# Designing an antibody against heat shock protein 15

The target is heat shock protein 15 from a Gammaproteobacteria bacterium: MRIDRWLWCARFFKSRSAAAEAVRGGHVRVNGQRVKPAHAVKIGDALRCTYAHGNERDVAIVGLPKRRGPPAEAAACYVESAESIERRRRAAEERSARTSFAPPTSGRPDKRTRRLLLKARQRGPLSEP

The starting antibody Fv, numbered sequentially along each chain: VH: QVQLQQSGAELVKPGASVKLSCKASGYTFTYSSMHWVKQRPGQGLEWIGEIFPLFDTTNYNQIFEGKATLTVDKSSTTAYLQLSSLTSEDSAVYYCARDYKDYLGMDYWGQGTSVTVSS VL: DIVMTQSPSSLTVTAGEKVTMTCKSSQSFDPDFPFGKFLTWYQQIPGQPPKLLIYWASKRYSGVPDRFTGSGSGTDFTLTISSVQAEDLAVYYCQNLSRGLRTFGVGTKLELK

The two are predicted to dock like this:
């Protein structure tokens, strides 16, 4: 199975041409090396996919899908490393922290915003669950 | 609870074929790979191959290509290992084992099926 | 093809001792790539199927006592038992996953005096 088709079937990219462009551009490495879009993947191959600005996903191939199916079927085809999941979480938290100091608007926060603010205050500065 | 129940012991003649079964229960059969592992008496473990039931895709150890055939029946949640052209080198215990994708390791094993090839 | 070499072939120790056994791959995994640690350790008690001990080189499977520690990367991996118990009498196998192939080592037999 070609890597560009696999990436599309596993829902890493919205189109097969976008997957092929990412592979040609060196944004997809297989077992640490650049490959061509036609490269055949195997179960147990390690992929690093680099998206915009440090959004990296490290996955192992565990299934070779026959089609671009629903999200549950796509997710069954790979496993993401714990390190990769944690990197993405920390990057998302850093982006949120950079935007959280924006000046508050005047007026009452809505019910949803109030729940988030109360939840954040309950965690305290010395512990992170 | 996850269980893998393997078929009973086989006594077969050289040149014959045998089909071993592994009945799975207690998990979503189609979303986990099923592996087969050979162990000759007093010896170590040898990986035969795997099958992913969701796509019926197989991946074999090269030394078992032409010897082993892996299939599944999704409706009965049963995996099969067929061994062809049996020789005395095929006398072993054969295990089925589930590979849960998050571990990339075989976390549940069947009890094993003994195959004895006698001349 | 990958060869997995385990050493020693057997160990005889007293209960409570620390045990270290090794697993060496004939091919290096890329140490800069986060998936170069698809090394698994299994325990096989005589007369039983193998049991998963350690996955991803160092992560303990559910229910595995914390006296079992896996470590290493690249070509060299170790399993350490900090204080051997009587129930640890078994053969220990390492297993590599690389490029679709799973390869077992020949095993290390642990015996108690």
């Amino acid at each position: 199975m070609r890597i560009d088709r696999w990436l599309w079937c596993a829902r890493f990219f919205k189109s097969r041409s976008a997957a092929a462009e990412a592979v040609r551009g060196g944004h997809v490495r297989v077992n640490g090396q650049r490959v061509k879009p036609a490269h055949a993947v195997k179960i147990g191959d390690a992929l690093r996919c680099t998206y915009a600005h440090g959004n990296e996903r490290d996955v192992a191939i565990v299934g070779l899908p026959k089609r671009r199916g629903p999200p549950a079927e796509a997710a069954a085809c790979y496993v993401e490393s714990a390190e990769s999941i944690e990197r993405r979480r920390r990057a998302a938290e850093e982006r949120s922290a950079r935007t959280s100091f924006a000046p508050p608007t005047s007026g009452r926060p809505d019910k949803r915003t109030r729940r988030l603010l109360l939840k954040a205050r309950q965690r305290g500065p010395l512990s992170e669950p | 609870q996850v269980q893998l129940q393997q078929s009973g012991a086989e006594l077969v003649k050289p040149g014959a074929s045998v089909k071993l079964s592994c009945k799975a229960s207690g998990y979503t059969f189609t979303y986990s790979s099923m592996h087969w592992v050979k162990q000759r008496p007093g010896q170590g473990l040898e990986w035969i191959g795997e099958i992913f039931p969701l796509f019926d895709t197989t991946n074999y150890n090269q030394i078992f290509e032409g010897k082993a055939t892996l299939t599944v029946d999704k409706s009965s949640t049963t995996a099969y290992l067929q061994l062809s052209s049996l020789t005395s080198e095929d006398s072993a215990v054969y295990y089925c084992a589930r590979d849960y994708k998050d571990y990339l390791g075989m976390d549940y094993w069947g009890q094993g099926t003994s195959v004895t090839v006698s001349s | 093809d990958i060869v997995m070499t385990q050493s020693p072939s057997s160990l005889t120790v007293t209960a409570g001792e620390k045990v270290t056994m090794t697993c060496k791959s004939s091919q290096s995994f890329d140490p800069d790539f986060p998936f170069g640690k698809f090394l698994t350790w299994y325990q096989q008690i005589p007369g039983q199927p193998p049991k998963l001990l350690i996955y991803w080189a160092s992560k303990r499977y559910s229910g595995v006592p914390d006296r079992f520690t896996g470590s290493g990367s690249g070509t060299d991996f170790t399993l350490t038992i900090s204080s051997v118990q009587a129930e640890d009498l078994a053969v220990y196998y390492c297993q590599n996953l690389s490029r679709g192939l799973r390869t077992f080592g020949v095993g290390t037999k642990l015996e108690l005096k």

Structures and outcomes here are computed rather than measured, with each effect drawn from comparing modelled interfaces.

## VL proline 34 to glutamate

What does a negative charge do in CDR-L1?

Prediction: Binding is weaker, and the starting design remains the incumbent. Pro34 rests against the target's Arg48, whereas glutamate lies against Ser81 and Glu83. Repulsion from Glu83 probably outweighs a new backbone hydrogen bond between VL Asp32 and Arg48.

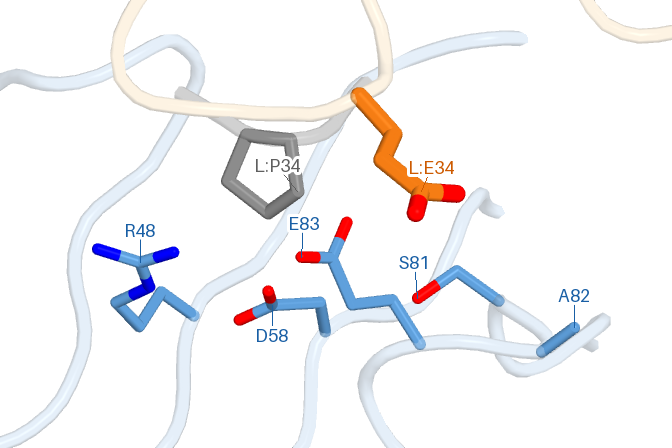
VL proline 34 to glutamate near Arg48, Ser81 and Glu83, with the old side chain gray, the new one orange and target residues blue. These views use one predicted model apiece and draw its polar contacts as dashes; a bond that most other predictions lack is treated as absent in the text.

## VL leucine 97 to serine

How does a small polar residue fare in CDR-L3?

Prediction: Binding is essentially unchanged, so the incumbent stays. Leu97 touches the target's Gly44, while serine finds no lasting partner. Some contacts of VH Lys101 and VL Gly100 also disappear, at surprisingly little cost.

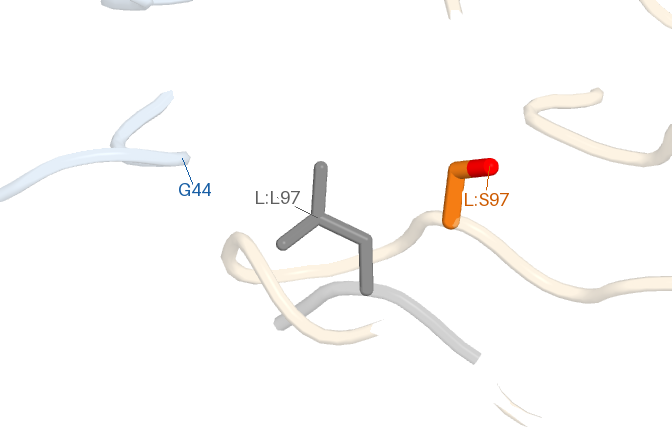
VL leucine 97 to serine beside the target's Gly44.

## VH leucine 54 to tyrosine and VL glycine 100 to asparagine

What happens with larger residues in CDR-H2 and CDR-L3?

Prediction: Binding is greatly reduced, and both substitutions are dropped. In the incumbent, Leu54 leans on the target's Glu73, and Gly100 forms a backbone-to-backbone hydrogen bond with Ile43. The candidate cannot be placed reliably. Crowding is plausible at either site, but their effects cannot be separated.

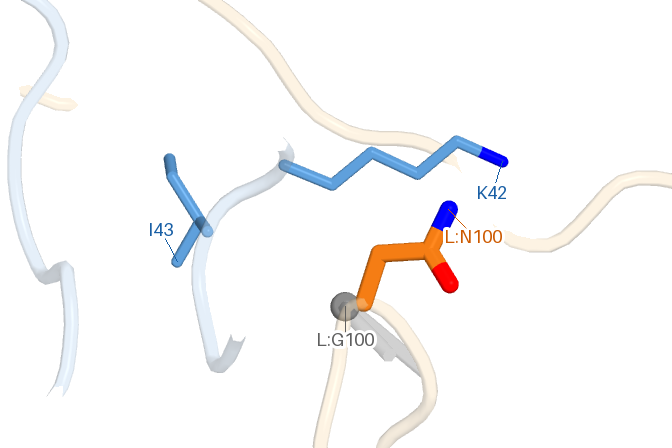
VL glycine 100 to asparagine, overlaid on the incumbent's pose near the target's Lys42 and Ile43.

## VH phenylalanine 52 to histidine

How does a smaller, more polar ring fare in CDR-H2?

Prediction: The substitution is expected to hurt and is not kept. Phe52 sits against the target's Gly63 and Ala76, while histidine only grazes Val62 and Ala76. VH Phe55 picks up Gly63 and Ala76, but VH Lys101 loses Val62 and Tyr78. Histidine probably covers this nonpolar patch less well.

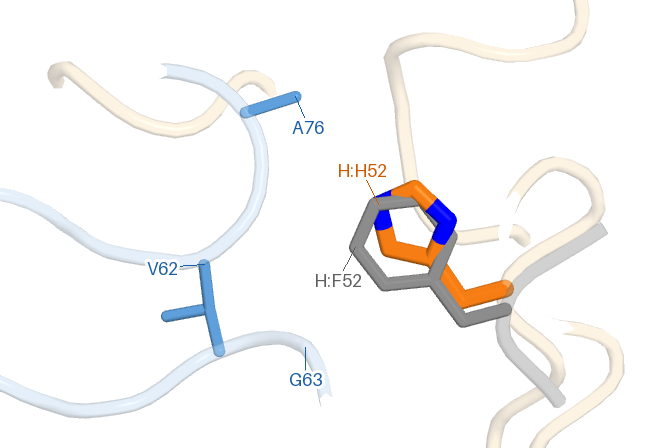
VH phenylalanine 52 to histidine near the target's Val62, Gly63 and Ala76.

## VH asparagine 59 to aspartate

What does swapping an amide for an acid do in CDR-H2?

Prediction: Binding is about the same, leaving the incumbent in place. Asn59 only brushes the target's Ile43, and aspartate makes no consistent contact, although VH Phe55 gains Gly63. The position seems too peripheral to matter much.

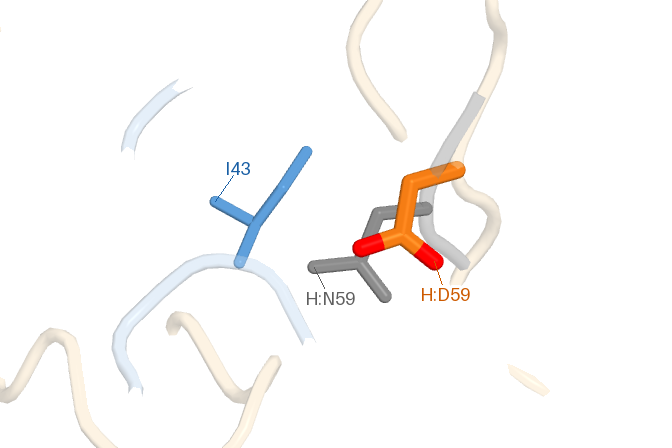
VH asparagine 59 to aspartate near the target's Ile43.

## VH lysine 101 to leucine

What follows from a nonpolar replacement in CDR-H3?

Prediction: Binding is much weaker, and lysine stays. Lys101 lies along the target's Val62 and hydrogen-bonds to the backbone of Ala75 and Tyr78. Leucine is shorter and has no amino group to donate those bonds, which may explain why no dependable complex emerges.

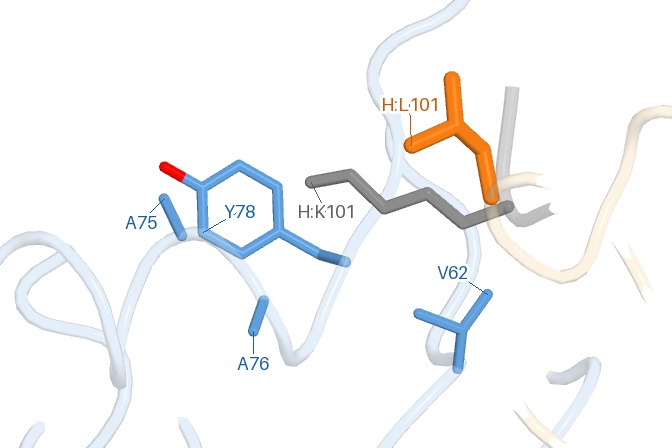
VH lysine 101 to leucine, overlaid on the incumbent's pose near the target's Val62, Ala75, Ala76 and Tyr78.

## VH phenylalanine 52 to tyrosine

What does adding a hydroxyl to this CDR-H2 ring do?

Prediction: Binding is improved, making this candidate the incumbent. Tyrosine keeps the contact with the target's Gly63, adds Val62, and hydrogen-bonds to the backbone of Ala76, which phenylalanine only touched. VH Phe55 also gains Gly63 and Ala76. Tyrosine apparently preserves the coverage histidine lost while adding a polar anchor.

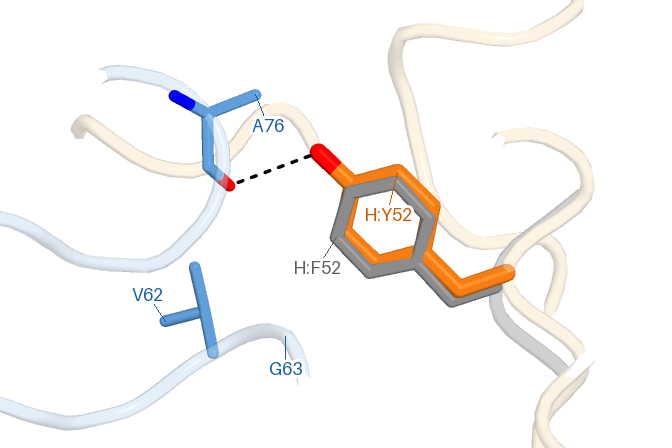
VH phenylalanine 52 to tyrosine near the target's Val62, Gly63 and Ala76.

## VL phenylalanine 35 to histidine

How does a polar ring fare in CDR-L1?

Prediction: The candidate is far inferior by the score and is set aside. In the incumbent, Phe35 contacts the target's Asp58 and Ser81. With histidine, the antibody finds no convincing placement, so the cause remains unclear.

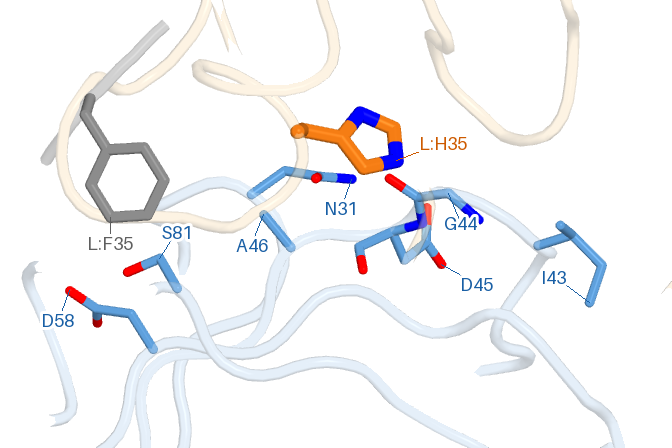
VL phenylalanine 35 to histidine, overlaid on the incumbent's pose near the target's Ala46, Asp58 and Ser81.

## VL leucine 97 to glutamate

What does an acid do at this CDR-L3 position?

Prediction: Binding is reduced, so leucine remains. Glutamate keeps only a trace of leucine's contact with the target's Gly44. VH Asn59 and Tyr103 gain contacts, but VL Gly100 loses its bond to Ile43, and VH Lys101 loses Val62 and Tyr78. Serine was tolerated despite similar losses, so glutamate's charge may be the problem.

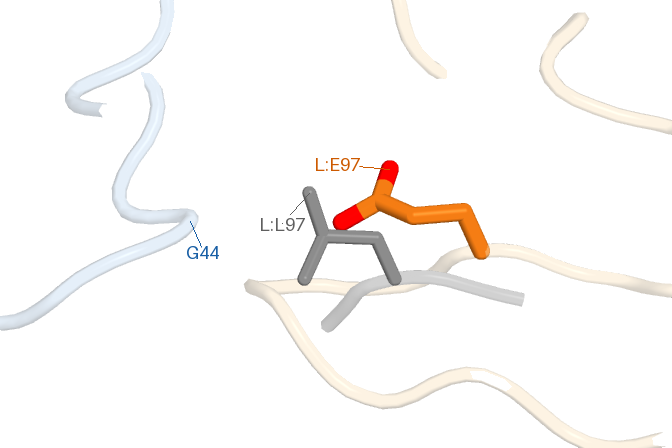
VL leucine 97 to glutamate beside the target's Gly44.

## VH aspartate 56 to phenylalanine and VL proline 34 to phenylalanine

What happens with extra aromatic rings in CDR-H2 and CDR-L1?

Prediction: The pair is expected to hurt greatly and is discarded. Beforehand, Asp56 skims the target's Lys66 and Pro34 meets Arg48; afterwards, the complex cannot be modelled with confidence. Added bulk or the loss of proline's rigidity could be responsible, but neither substitution is tested alone.

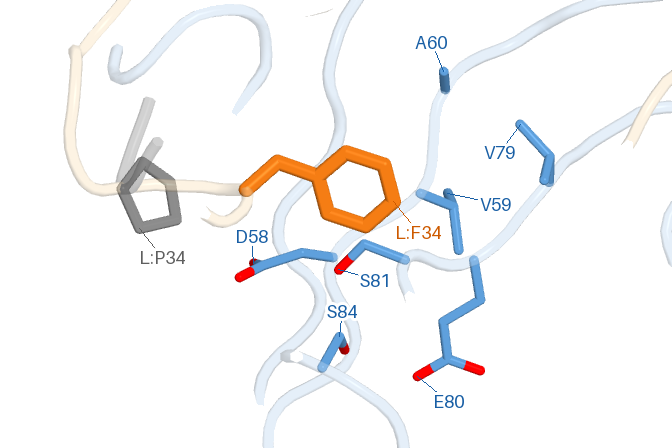
VL proline 34 to phenylalanine, overlaid on the incumbent's pose near the target's Asp58, Ala60 and Ser81.

## VH aspartate 102 to glutamate and VL phenylalanine 35 to glycine

What follows from lengthening an acid in CDR-H3 and removing a ring from CDR-L1?

Prediction: The candidate binds far more tightly and becomes the incumbent. Either acid only grazes the target's Val79. Gly35 gives up Asp58 and Ser81 for a faint touch on Ala46. Meanwhile, VH Leu104 gains Ala60, VL Phe33 gains Arg29, and VL Trp56 loses Val79.

Glycine may let the loop resettle in a way that neither phenylalanine nor histidine allows. Still, these contacts hardly explain so large a gain, and neither substitution can take sole credit.

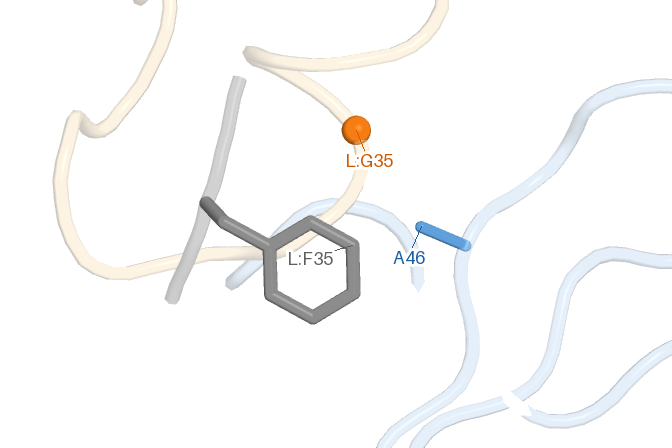
VL phenylalanine 35 to glycine near the target's Ala46, with the previous binder overlaid on the new pose.

## VH tyrosine 100 to asparagine

How does a small amide fare in place of a CDR-H3 ring?

Prediction: Binding is stronger, and this candidate takes over as incumbent. Neither residue has a stable contact with the target, so the effect is probably indirect. VL Arg99 now hydrogen-bonds to the backbone of the target's Ala40 and lies against Lys42 and Asp45, while VL Phe33 releases Arg29.

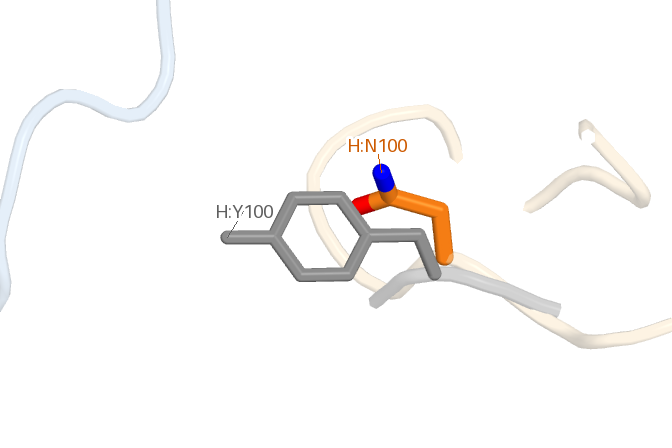
VH tyrosine 100 to asparagine, with no target residue close enough to draw.

## VL arginine 99 to glutamine

What does removing a positive charge do in CDR-L3?

Prediction: Binding is effectively unchanged, and the incumbent keeps arginine. Glutamine only brushes the target's Lys42 and Ile43, giving up the Ala40 hydrogen bond and a salt bridge with Asp45. Those interactions appear dispensable, which casts doubt on them as the source of the previous gain.

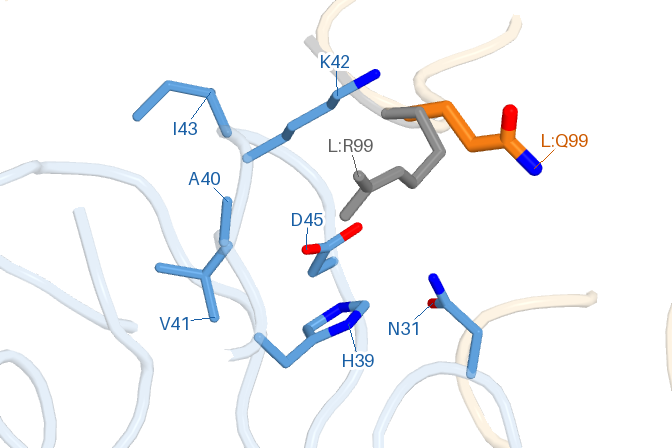
VL arginine 99 to glutamine near the target's Ala40, Lys42, Ile43 and Asp45.

## VH tyrosine 52 to valine and VH glutamate 102 to serine

What happens with smaller residues in CDR-H2 and CDR-H3?

Prediction: Binding is much weaker, so the incumbent stands. Valine loses the target's Gly63 and the Ala76 hydrogen bond, making only glancing contact with Ile43 and Val62. Serine, like glutamate, skims Val79. VH Tyr31, Asp56 and Lys101 also lose contacts, while VL Phe33 gains Leu47. The earlier results at position 52 make valine the likelier cause, though serine may contribute.

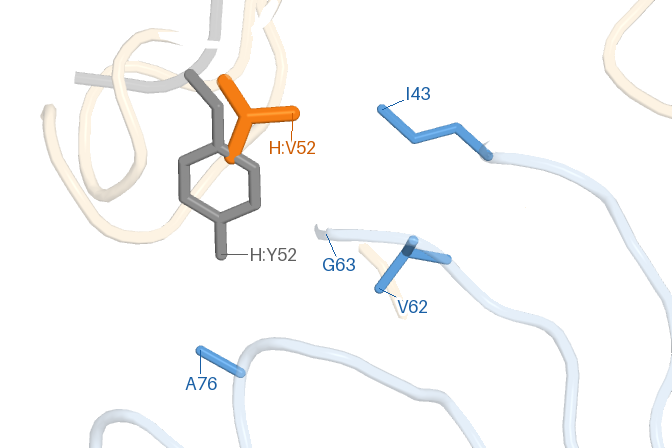
VH tyrosine 52 to valine near the target's Ile43, Val62, Gly63 and Ala76.

## The final design

The best design carries VH phenylalanine 52 to tyrosine, tyrosine 100 to asparagine and aspartate 102 to glutamate, plus VL phenylalanine 35 to glycine. It has a confidently modelled interface and is predicted to bind far more tightly than the start.

Its sequence: VH: QVQLQQSGAELVKPGASVKLSCKASGYTFTYSSMHWVKQRPGQGLEWIGEIYPLFDTTNYNQIFEGKATLTVDKSSTTAYLQLSSLTSEDSAVYYCARDNKEYLGMDYWGQGTSVTVSS VL: DIVMTQSPSSLTVTAGEKVTMTCKSSQSFDPDFPGGKFLTWYQQIPGQPPKLLIYWASKRYSGVPDRFTGSGSGTDFTLTISSVQAEDLAVYYCQNLSRGLRTFGVGTKLELK

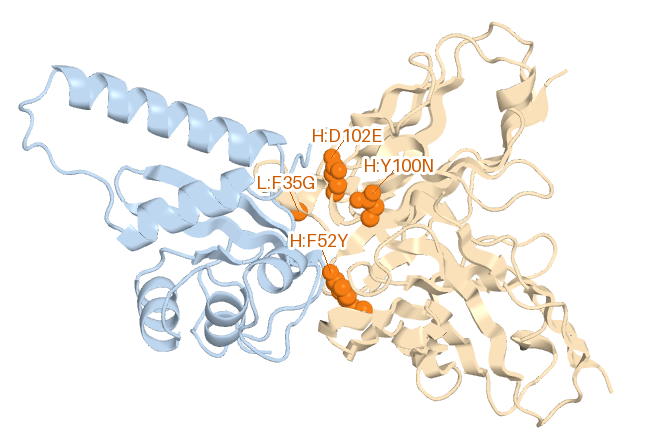
The final complex, with the target pale blue, the binder pale orange and the side chains that differ from the start as orange spheres.

## What this target wants

The predictions favor aromatic coverage and hydrogen bonds to the target's backbone between Val62 and Tyr78. Tyrosine is the preferred residue tested at VH 52, covering Gly63 and bonding to Ala76. VH 101 favors lysine, a long donor that reaches Ala75 and Tyr78. VH Tyr31, Leu54, Phe55 and Leu104 supply the surrounding packing, though none is tested alone.

In VL, Phe33 and Phe38 cover the target's Ala46, Gly100 bonds to Ile43, and Lys59 pairs with Glu83. The predictions also favor VL Gly35 together with VH Glu102, and asparagine over tyrosine at VH 100. VH 59 tolerates aspartate, VL 97 serine and VL 99 glutamine.

They disfavor glutamate at VL 34 or 97, histidine at VH 52 or VL 35, and leucine at VH 101. Both pairs that only add bulk also fare poorly, as does shrinking VH 52 and 102 together.